# Mutating a nanobody against a SET domain methyltransferase

The target is a SET domain-containing protein-lysine N-methyltransferase from Mesorhizobium sp.

Target sequence: MTDRIFDRCNAVYVKNVRCKGRGVFANVPFKVGDVIDRAPTWAFEGDEATILNRTGLIEYYFVRDDLQREGNNRVVGYVVFGFISLVNHSSNPNAETIWTDGEAGAWASIVAIKDIMVDEEITHRYKNIPDYPSKVKFIE

Starting nanobody, numbered sequentially rather than by an antibody scheme: QVQLQESGGGLVQAGGSLRLSCAASGSGVRINIMTWYRQAPGKQREWVATMFTNIENDYASSVEGRFTLSRDNAKNTVYLQMNSLKPEDTAVYYCNLLYNGKSYWGQGTQVTVSS

Predicted complex (target, then binder):
């Protein structure tokens, strides 16, 4: 069989974190630069954002700071269908969420920026976008 | 500070092969995520393939089975082996490195496939 891939090893797991809801934890060690999770996205624009901001989804969607400043940019944010959406924020994170392209558009990847031990919680930092509502943040 | 240098482009007949290289240089730079794009005249830039450190590489359906990514960590270089080339593969090929939260681009290398 030629279908062995890293994510088939259940590289992360989910459990409750006191006062933060669910969190994502390492089930294997990661080295700096390793992809922890990669997930497809669903992009939405300003009209949809107005509706989504009135729902609980406001706490889970992401904004790409690399696209918000372009003229006629209609994409406002992304729903990420993967463990990345459950990763808690930290002011001193061990990971960073980045955008990668794929066949059907943008994918979000979360990448280790420190060595991460088994059972360590995976965290990333909220990125502010000057023109985006401040409510689009993860709990620190 | 980080620089990317593509090479290996050229003119080739349909059915032929080329190997593109993308060499990364700069203090402490490592290849974590390297992506190839291509852009034909008058067209939008198209994603081709992405190499990761620890997960399976990803390929556009138009090139899967014909193009193969590989790396030489000692040379800090990623290769794109392009086999069974078609005129539709004619484009300027660019590499992109995602490193320390920033995106770096090479200058591109021309691939021309004649029928």
């Amino acid at each position: 069989m030629t279908d062995r891939i890293f994510d088939r090893c259940n590289a992360v797991y989910v459990k409750n974190v006191r006062c933060k809801g669910r969190g994502v934890f390492a089930n294997v060690p990661f080295k700096v630069g390793d992809v922890i999770d990669r997930a497809p996205t669903w992009a939405f624009e300003g009209d949809e954002a107005t509706i989504l901001n009135r729902t609980g989804l406001i706490e889970y969607y992401f904004v790409r700071d690399d696209l918000q400043r372009e003229g006629n940019n209609r994409v406002v944010g992304y729903v990420v269908f993967g463990f990345i959406s459950l990763v808690n924020h930290s002011s001193n994170p061990n990971a960073e969420t980045i955008w990668t392209d794929g066949e059907a558009g943008a994918w979000a990847s979360i990448v280790a920026i420190k060595d991460i031990m088994v059972d360590e919680e995976i965290t990333h930092r909220y990125k502010n976008i000057p023109d985006y509502p401040s409510k689009v943040k993860f709990i620190e | 500070q980080v620089q990317l240098q593509e090479s290996g482009g050229g003119l080739v007949q349909a059915g032929g092969s080329l190997r593109l290289s993308c060499a990364a240089s700069g203090s402490g730079v490592r290849i974590n995520i390297m992506t190839w794009y291509r852009q034909a005249p008058g067209k939008q830039r198209e994603w081709v393939a992405t190499m990761f450190t620890n997960i399976e590489n990803d390929y556009a359906s138009s090139v899967e089975g014909r193009f193969t990514l590989s790396r030489d960590n000692a040379k800090n270089t990623v290769y794109l082996q392009m086999n069974s080339l078609k005129p539709e593969d004619t484009a300027v090929y660019y590499c992109n490195l995602l490193y320390n939260g920033k995106s770096y681009w090479g200058q591109g290398t021309q691939v021309t496939v004649s029928s």

All structures and binding effects described here are predicted by computation, not measured in a laboratory.

## CDR2 and neighbouring CDR1

Round 1: What does p.Ile55Leu + p.Asp58Tyr do in the binder's CDR2?

Result: It scores far below the starting design, which remains the running best. Binder Ile55 rests against target Phe6, Val35 and Arg38, while binder Asp58 forms a salt bridge with that arginine. The variant cannot be placed reliably on the target. Losing the charge pair is a plausible cause, though the two mutations are not separated here.

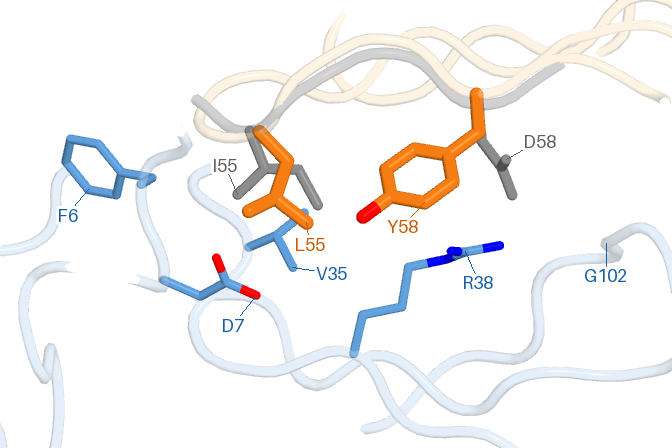
The p.Ile55Leu + p.Asp58Tyr variant is overlaid on the earlier pose, with old side chains gray, new ones orange, and target residues including Phe6, Val35 and Arg38 blue. Here and below, any dashes link polar atoms that lie close in one sampled model; a bond that most other predictions lack is treated as absent in the text.

Round 2: How does p.Phe52Asp + p.Asn54Val fare in the same loop?

Result: The pair scores far below the running best and is dropped. Binder Phe52 lies against target Val35 and Arg38, and binder Asn54 touches target Asp34 and Val35, hydrogen bonding to the latter's backbone. No dependable pose emerges for the variant. Trading an aromatic ring for a charge could be costly, as could losing the asparagine's amide.

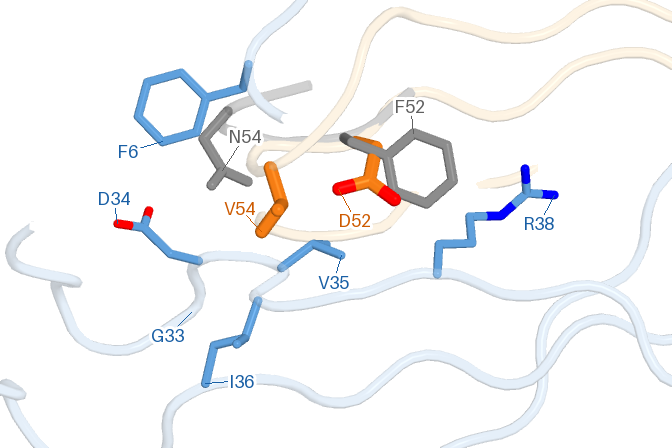
The p.Phe52Asp + p.Asn54Val variant is overlaid on the earlier pose near target Asp34, Val35 and Arg38.

Round 3: What happens with p.Asn32Tyr in CDR1?

Result: It scores above the running best and is carried forward. The binder's asparagine only grazes target Gly33, whereas tyrosine settles against both Val32 and Gly33 of that target loop. A broad ring probably suits the valine and the backbone that glycine leaves exposed.

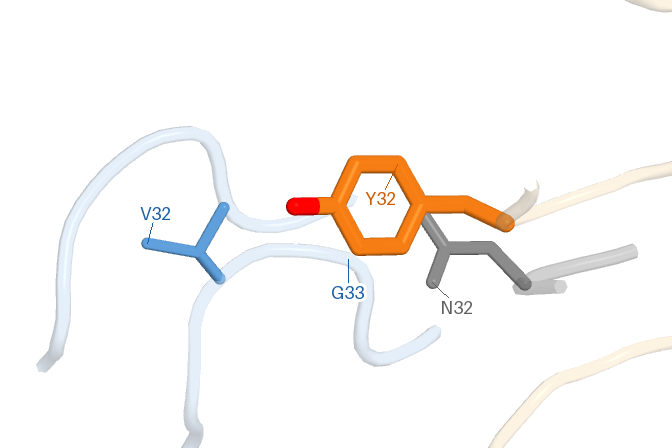
Mutation p.Asn32Tyr is shown beside target Val32 and Gly33.

Round 4: What does p.Ile55Leu do on its own in CDR2?

Result: Leucine scores below the running best, so isoleucine stays. Binder Ile55 now contacts target Phe6, Arg8 and Val35; leucine keeps Val35 but exchanges the other two for target Arg38. Moving the side chain's branch may worsen the fit, despite a new hydrogen bond from the backbone of binder Gly101 to target Glu96.

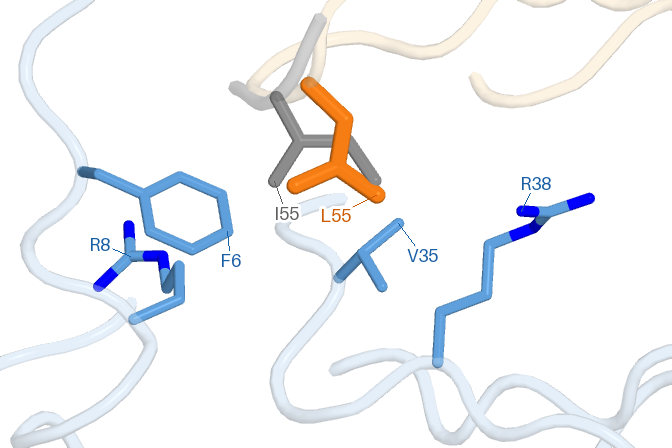
Mutation p.Ile55Leu is shown with target Phe6, Arg8, Val35 and Arg38.

Round 5: How does CDR2 respond to p.Asn54Lys + p.Asp58Tyr?

Result: This variant scores far below the running best and is discarded. It replaces binder Asn54, which bonds to the backbone of target Val35, and binder Asp58, the partner of target Arg38. Its pose is too uncertain to read. Both variants carrying p.Asp58Tyr fall steeply, suggesting that the salt bridge matters, but neither isolates it.

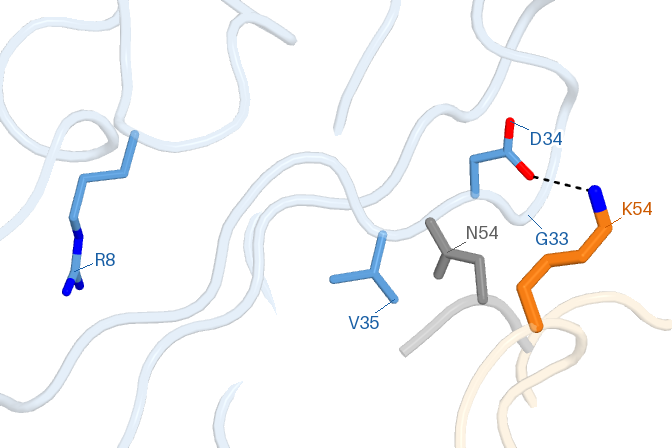
Mutation p.Asn54Lys is shown with target Arg8, Gly33, Asp34 and Val35.

## CDR3 and the edges of the interface

Round 6: What follows from p.Glu56Pro + p.Leu98Gln, in CDR2 and CDR3?

Result: Together they score above the running best, and both are kept. Binder Glu56 gives up a salt bridge with target Arg4, and the proline finds no lasting partner. Binder Leu98 contacts target Ile98; glutamine keeps that contact, touches and hydrogen bonds to target Asp66, and bonds to the backbone of target Trp99.

The pose also shifts, bringing binder Tyr32 and Ile33 against target Val111, and binder Thr53 against target Gly33. Glutamine's amide may suit the polar groups at this strand, and proline may stiffen CDR2, but neither can be credited alone.

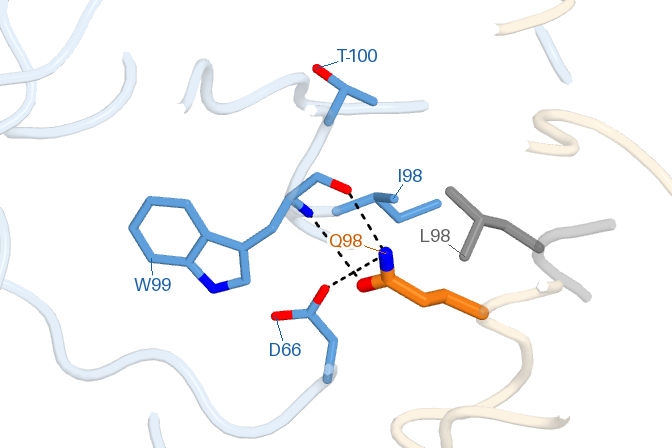
Mutation p.Leu98Gln is shown with target Asp66, Ile98, Trp99 and Thr100.

Round 7: What is the effect of p.Arg30Ser in CDR1?

Result: It scores about level with the running best and is not kept. Binder Arg30 only brushes target Val32, and serine makes no consistent contact, so the long, charged side chain seems to add little. The hydrogen bond from binder Gln98 to target Asp66 also disappears without evident cost.

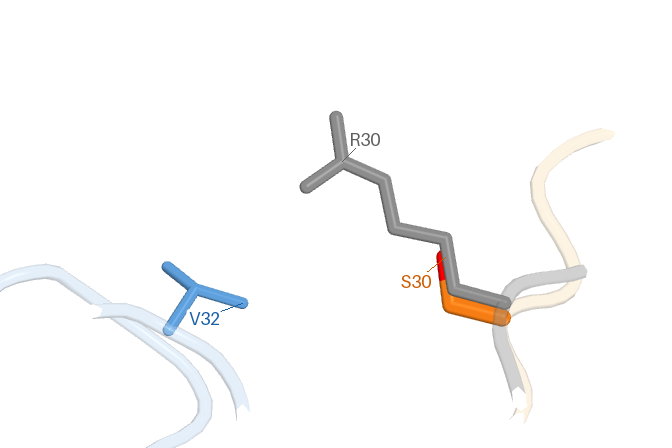
Mutation p.Arg30Ser is shown beside target Val32.

Round 8: How does p.Tyr99Ser fare in CDR3?

Result: The variant scores much the same as the running best, which stays. Both tyrosine and serine at binder position 99 make only glancing contact with target Glu96, so removing the ring probably takes little from the interface.

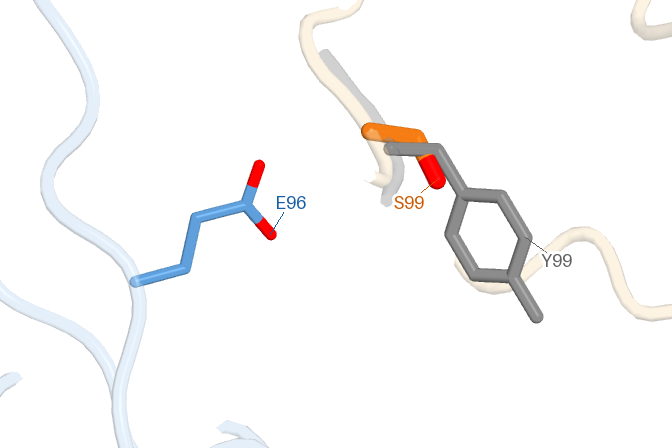
Mutation p.Tyr99Ser is shown beside target Glu96.

Round 9: What does p.Ile55Leu do now that binder Pro56 is its neighbour?

Result: This time it scores on a par with the running best, and it is not adopted. Binder Ile55 touches target Phe6 and Val35, while leucine touches only the valine. Unlike in round 4, there is no contact with target Arg8 to lose, which may explain the milder outcome.

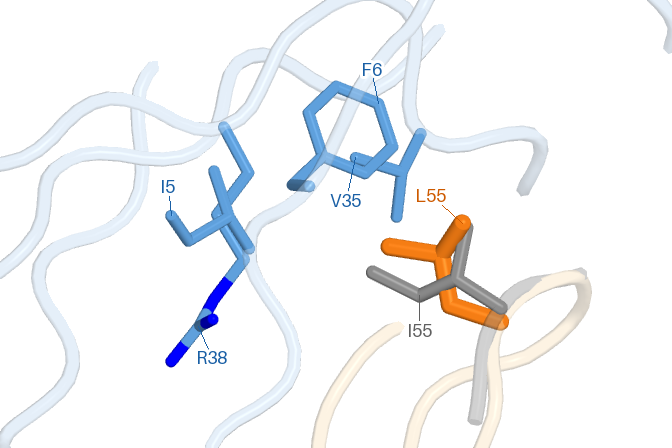
Mutation p.Ile55Leu is shown with target Ile5, Phe6, Val35 and Arg38.

## The strands around target Ile98

Round 10: What comes of p.Ile33Val in CDR1?

Result: Valine scores above the running best and is carried forward. Binder Ile33 reaches target Ile98, Thr100 and Val111, whereas valine, one carbon smaller, keeps only the first. Binder Gln98 also loses its hydrogen bond to target Asp66. These lost contacts do not explain the gain.

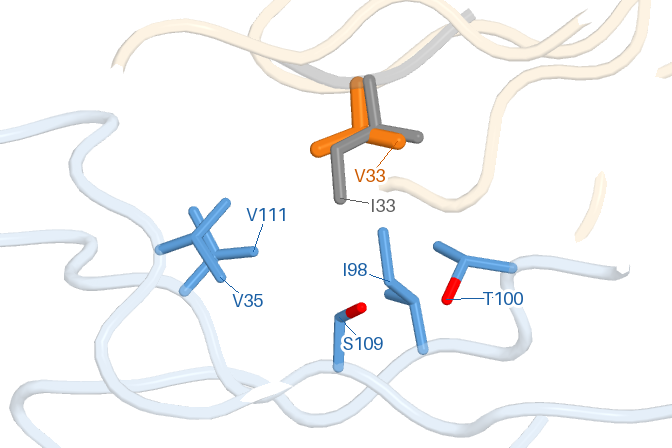
Mutation p.Ile33Val is shown with target residues including Ile98, Thr100 and Val111.

Round 11: How does CDR3 respond to p.Gln98Trp?

Result: Tryptophan scores below the running best, so glutamine stays. Binder Gln98 contacts target Asp66, Ile98 and Trp99 and bonds to the backbone of the last. The new ring lies instead against target Glu96, Ile98, Val111 and Ile113, without that bond.

Elsewhere, binder Phe52 and Thr53 lose their packing against target Thr100 and Gly33, respectively, and binder Ser103 loses its bond to the backbone of target Asp66. The bulky ring appears to find hydrophobic surface at the expense of the wider fit.

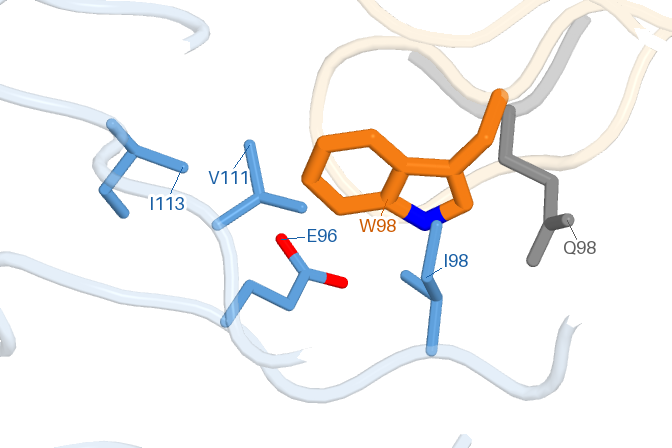
Mutation p.Gln98Trp is shown with target Glu96, Ile98, Val111 and Ile113, the old binder overlaid on the new pose.

## CDR2 along target Gly33 to Val35

Round 12: What happens with p.Thr53Tyr?

Result: It scores below the running best and is set aside. Binder Thr53 both touches target Gly33 and hydrogen bonds to its backbone. Tyrosine keeps the contact but not the bond, and binder Asn54 stops packing against target Val35. Tyrosine's hydroxyl probably sits too far out to stand in for threonine's.

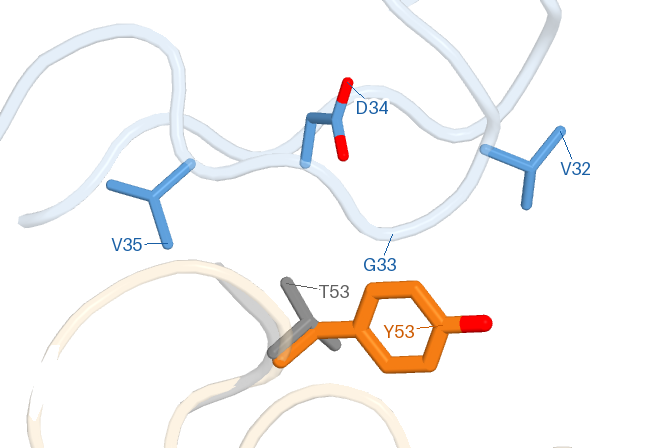
Mutation p.Thr53Tyr is shown with target Val32, Gly33, Asp34 and Val35.

Round 13: What about p.Ile55Tyr?

Result: The variant scores below the running best and is dropped. Binder Ile55 now touches only target Val35, and tyrosine adds target Arg38. Binder Tyr32 also reaches target Ile113, while binder Asn54 swaps packing against target Asp34 for a hydrogen bond to it. However, binder Thr53 and Asn54 both lose their bonds to the target backbone, suggesting that the ring pushes CDR2 out of alignment.

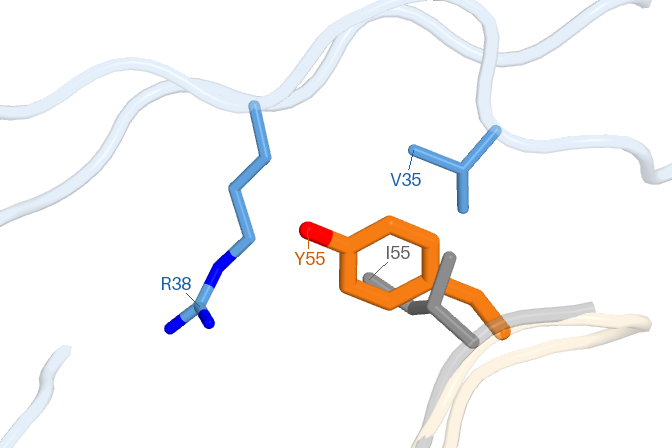
Mutation p.Ile55Tyr is shown with target Val35 and Arg38.

Round 14: What does p.Asn54Asp change?

Result: Aspartate scores below the running best, so asparagine remains. Binder residue 54 keeps its contacts with target Asp34 and Val35, including the backbone bond, but now puts a negative charge beside the target's aspartate. Binder Thr53 also loses its bond to target Gly33. Since the shape hardly changes, repulsion is the likely cause.

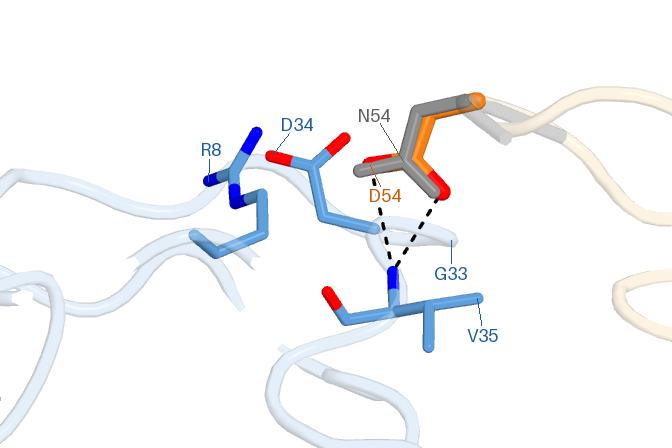
Mutation p.Asn54Asp is shown with target Arg8, Gly33, Asp34 and Val35.

## The flanks of the three loops

Round 15: How does p.Ser103Arg fare in CDR3?

Result: It scores roughly even with the running best and is not retained. Binder Ser103 touches target Asp66 and bonds to its backbone. Arginine forms a salt bridge with that aspartate and bonds to the backbone of target Trp99, but approaches the like charge of target Arg64.

Binder Gln98 gains hydrogen bonds to target Glu96 and the backbones of target Thr97 and Glu140. Meanwhile, binder Phe52, Gln98 and Trp105 lose packing against target Thr100, Trp99 and Leu67, respectively. The gains and losses may cancel.

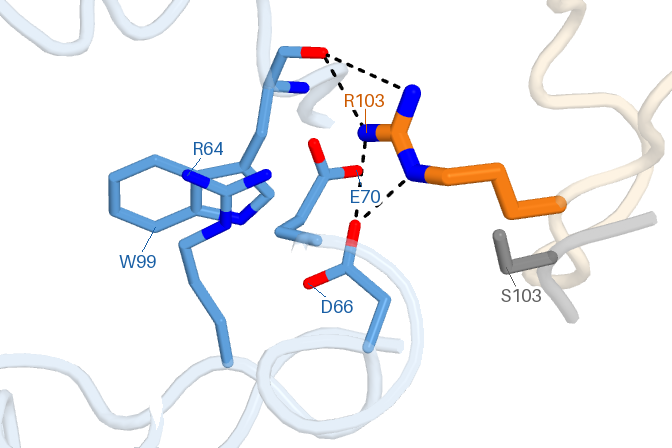
Mutation p.Ser103Arg is shown with target Arg64, Asp66, Glu70 and Trp99.

Round 16: What does p.Ile55Phe + p.Tyr59Val do in CDR2?

Result: The pair scores below the running best, and neither is kept. At binder position 55, phenylalanine adds target Phe6 and Arg38 to the contact with target Val35. At binder position 59, valine loses tyrosine's faint touch on target Glu103.

As in round 13, binder Tyr32 reaches target Ile113, binder Asn54 trades packing for a bond to target Asp34, and binder Thr53 loses its backbone bond. Binder Phe52 also leaves target Val35. A ring may again be displacing CDR2, though the second mutation could contribute.

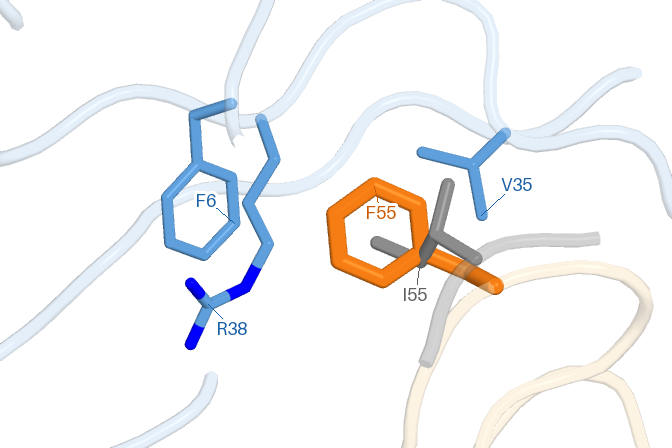
Mutation p.Ile55Phe is shown with target Phe6, Val35 and Arg38.

Round 17: What comes of p.Tyr32Leu + p.Gly101Glu, in CDR1 and CDR3?

Result: This combination scores below the running best and is dropped. At binder position 32, leucine keeps target Gly33 but exchanges target Val32 for Val111. Binder Glu101 retains glycine's backbone bond to target Glu96, adds one to target Lys127, and lies against target Arg125 and Lys127. Losing the ring, losing glycine's flexibility or adding an acid near target Glu96 could each be responsible.

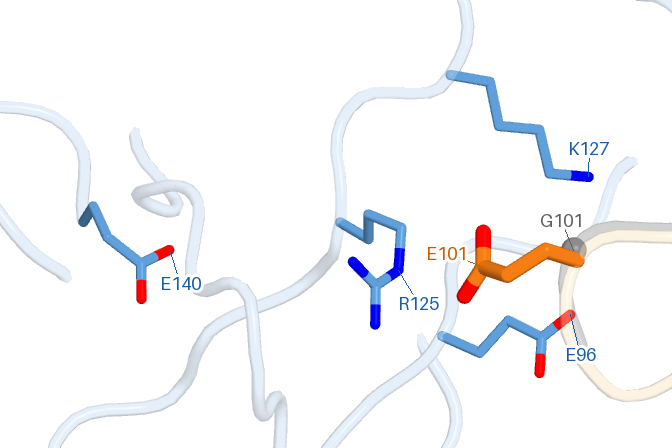
Mutation p.Gly101Glu is shown with target Glu96, Arg125, Lys127 and Glu140.

## The whole interface

The overall best is the design from round 10, carrying p.Asn32Tyr + p.Ile33Val + p.Glu56Pro + p.Leu98Gln. It scores far above the starting design, and its interface is predicted with moderate confidence.

Final sequence: QVQLQESGGGLVQAGGSLRLSCAASGSGVRIYVMTWYRQAPGKQREWVATMFTNIPNDYASSVEGRFTLSRDNAKNTVYLQMNSLKPEDTAVYYCNLQYNGKSYWGQGTQVTVSS

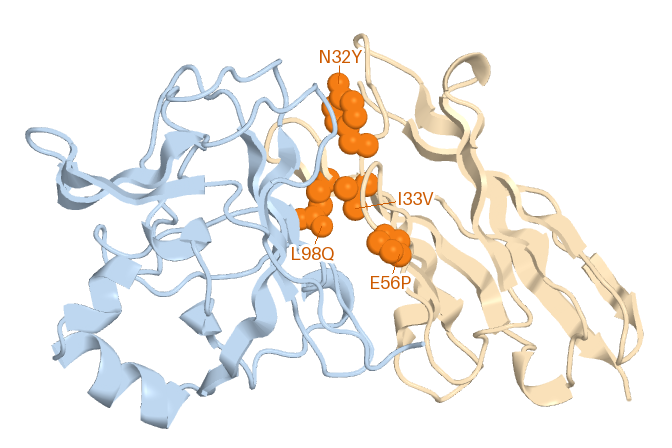
The final complex is shown with the target pale blue, the binder pale orange, and side chains that differ from the start as orange spheres.

What does this target want from a binder?

The predictions favor a CDR2 that follows the target backbone closely. Small, neutral, polar binder residues, Thr53 and Asn54, bond to target Gly33 and Val35. Binder Phe52 and the compact Ile55 cover that valine, and the acidic binder Asp58 pairs with target Arg38, although positions 52 and 58 are tested only in double mutations.

In CDR1, they favor an aromatic Tyr32 against target Val32 and Gly33, and a small hydrophobic Val33 against target Ile98. They also favor binder Gln98, whose polar side chain suits the backbone of target Trp99, in combination with binder Pro56. Framework contacts, never mutated here, complete the modelled interface: binder Tyr37, Trp47 and Ser61 hold the target loop from Asp101 to Glu103, and binder Trp105 meets target Leu67.

The predictions argue against a negative charge at binder position 54 and bulky rings at binder positions 53, 55 and 98. On this surface, they favor keeping the hydrogen bonds to the target backbone over adding contacts with a larger side chain.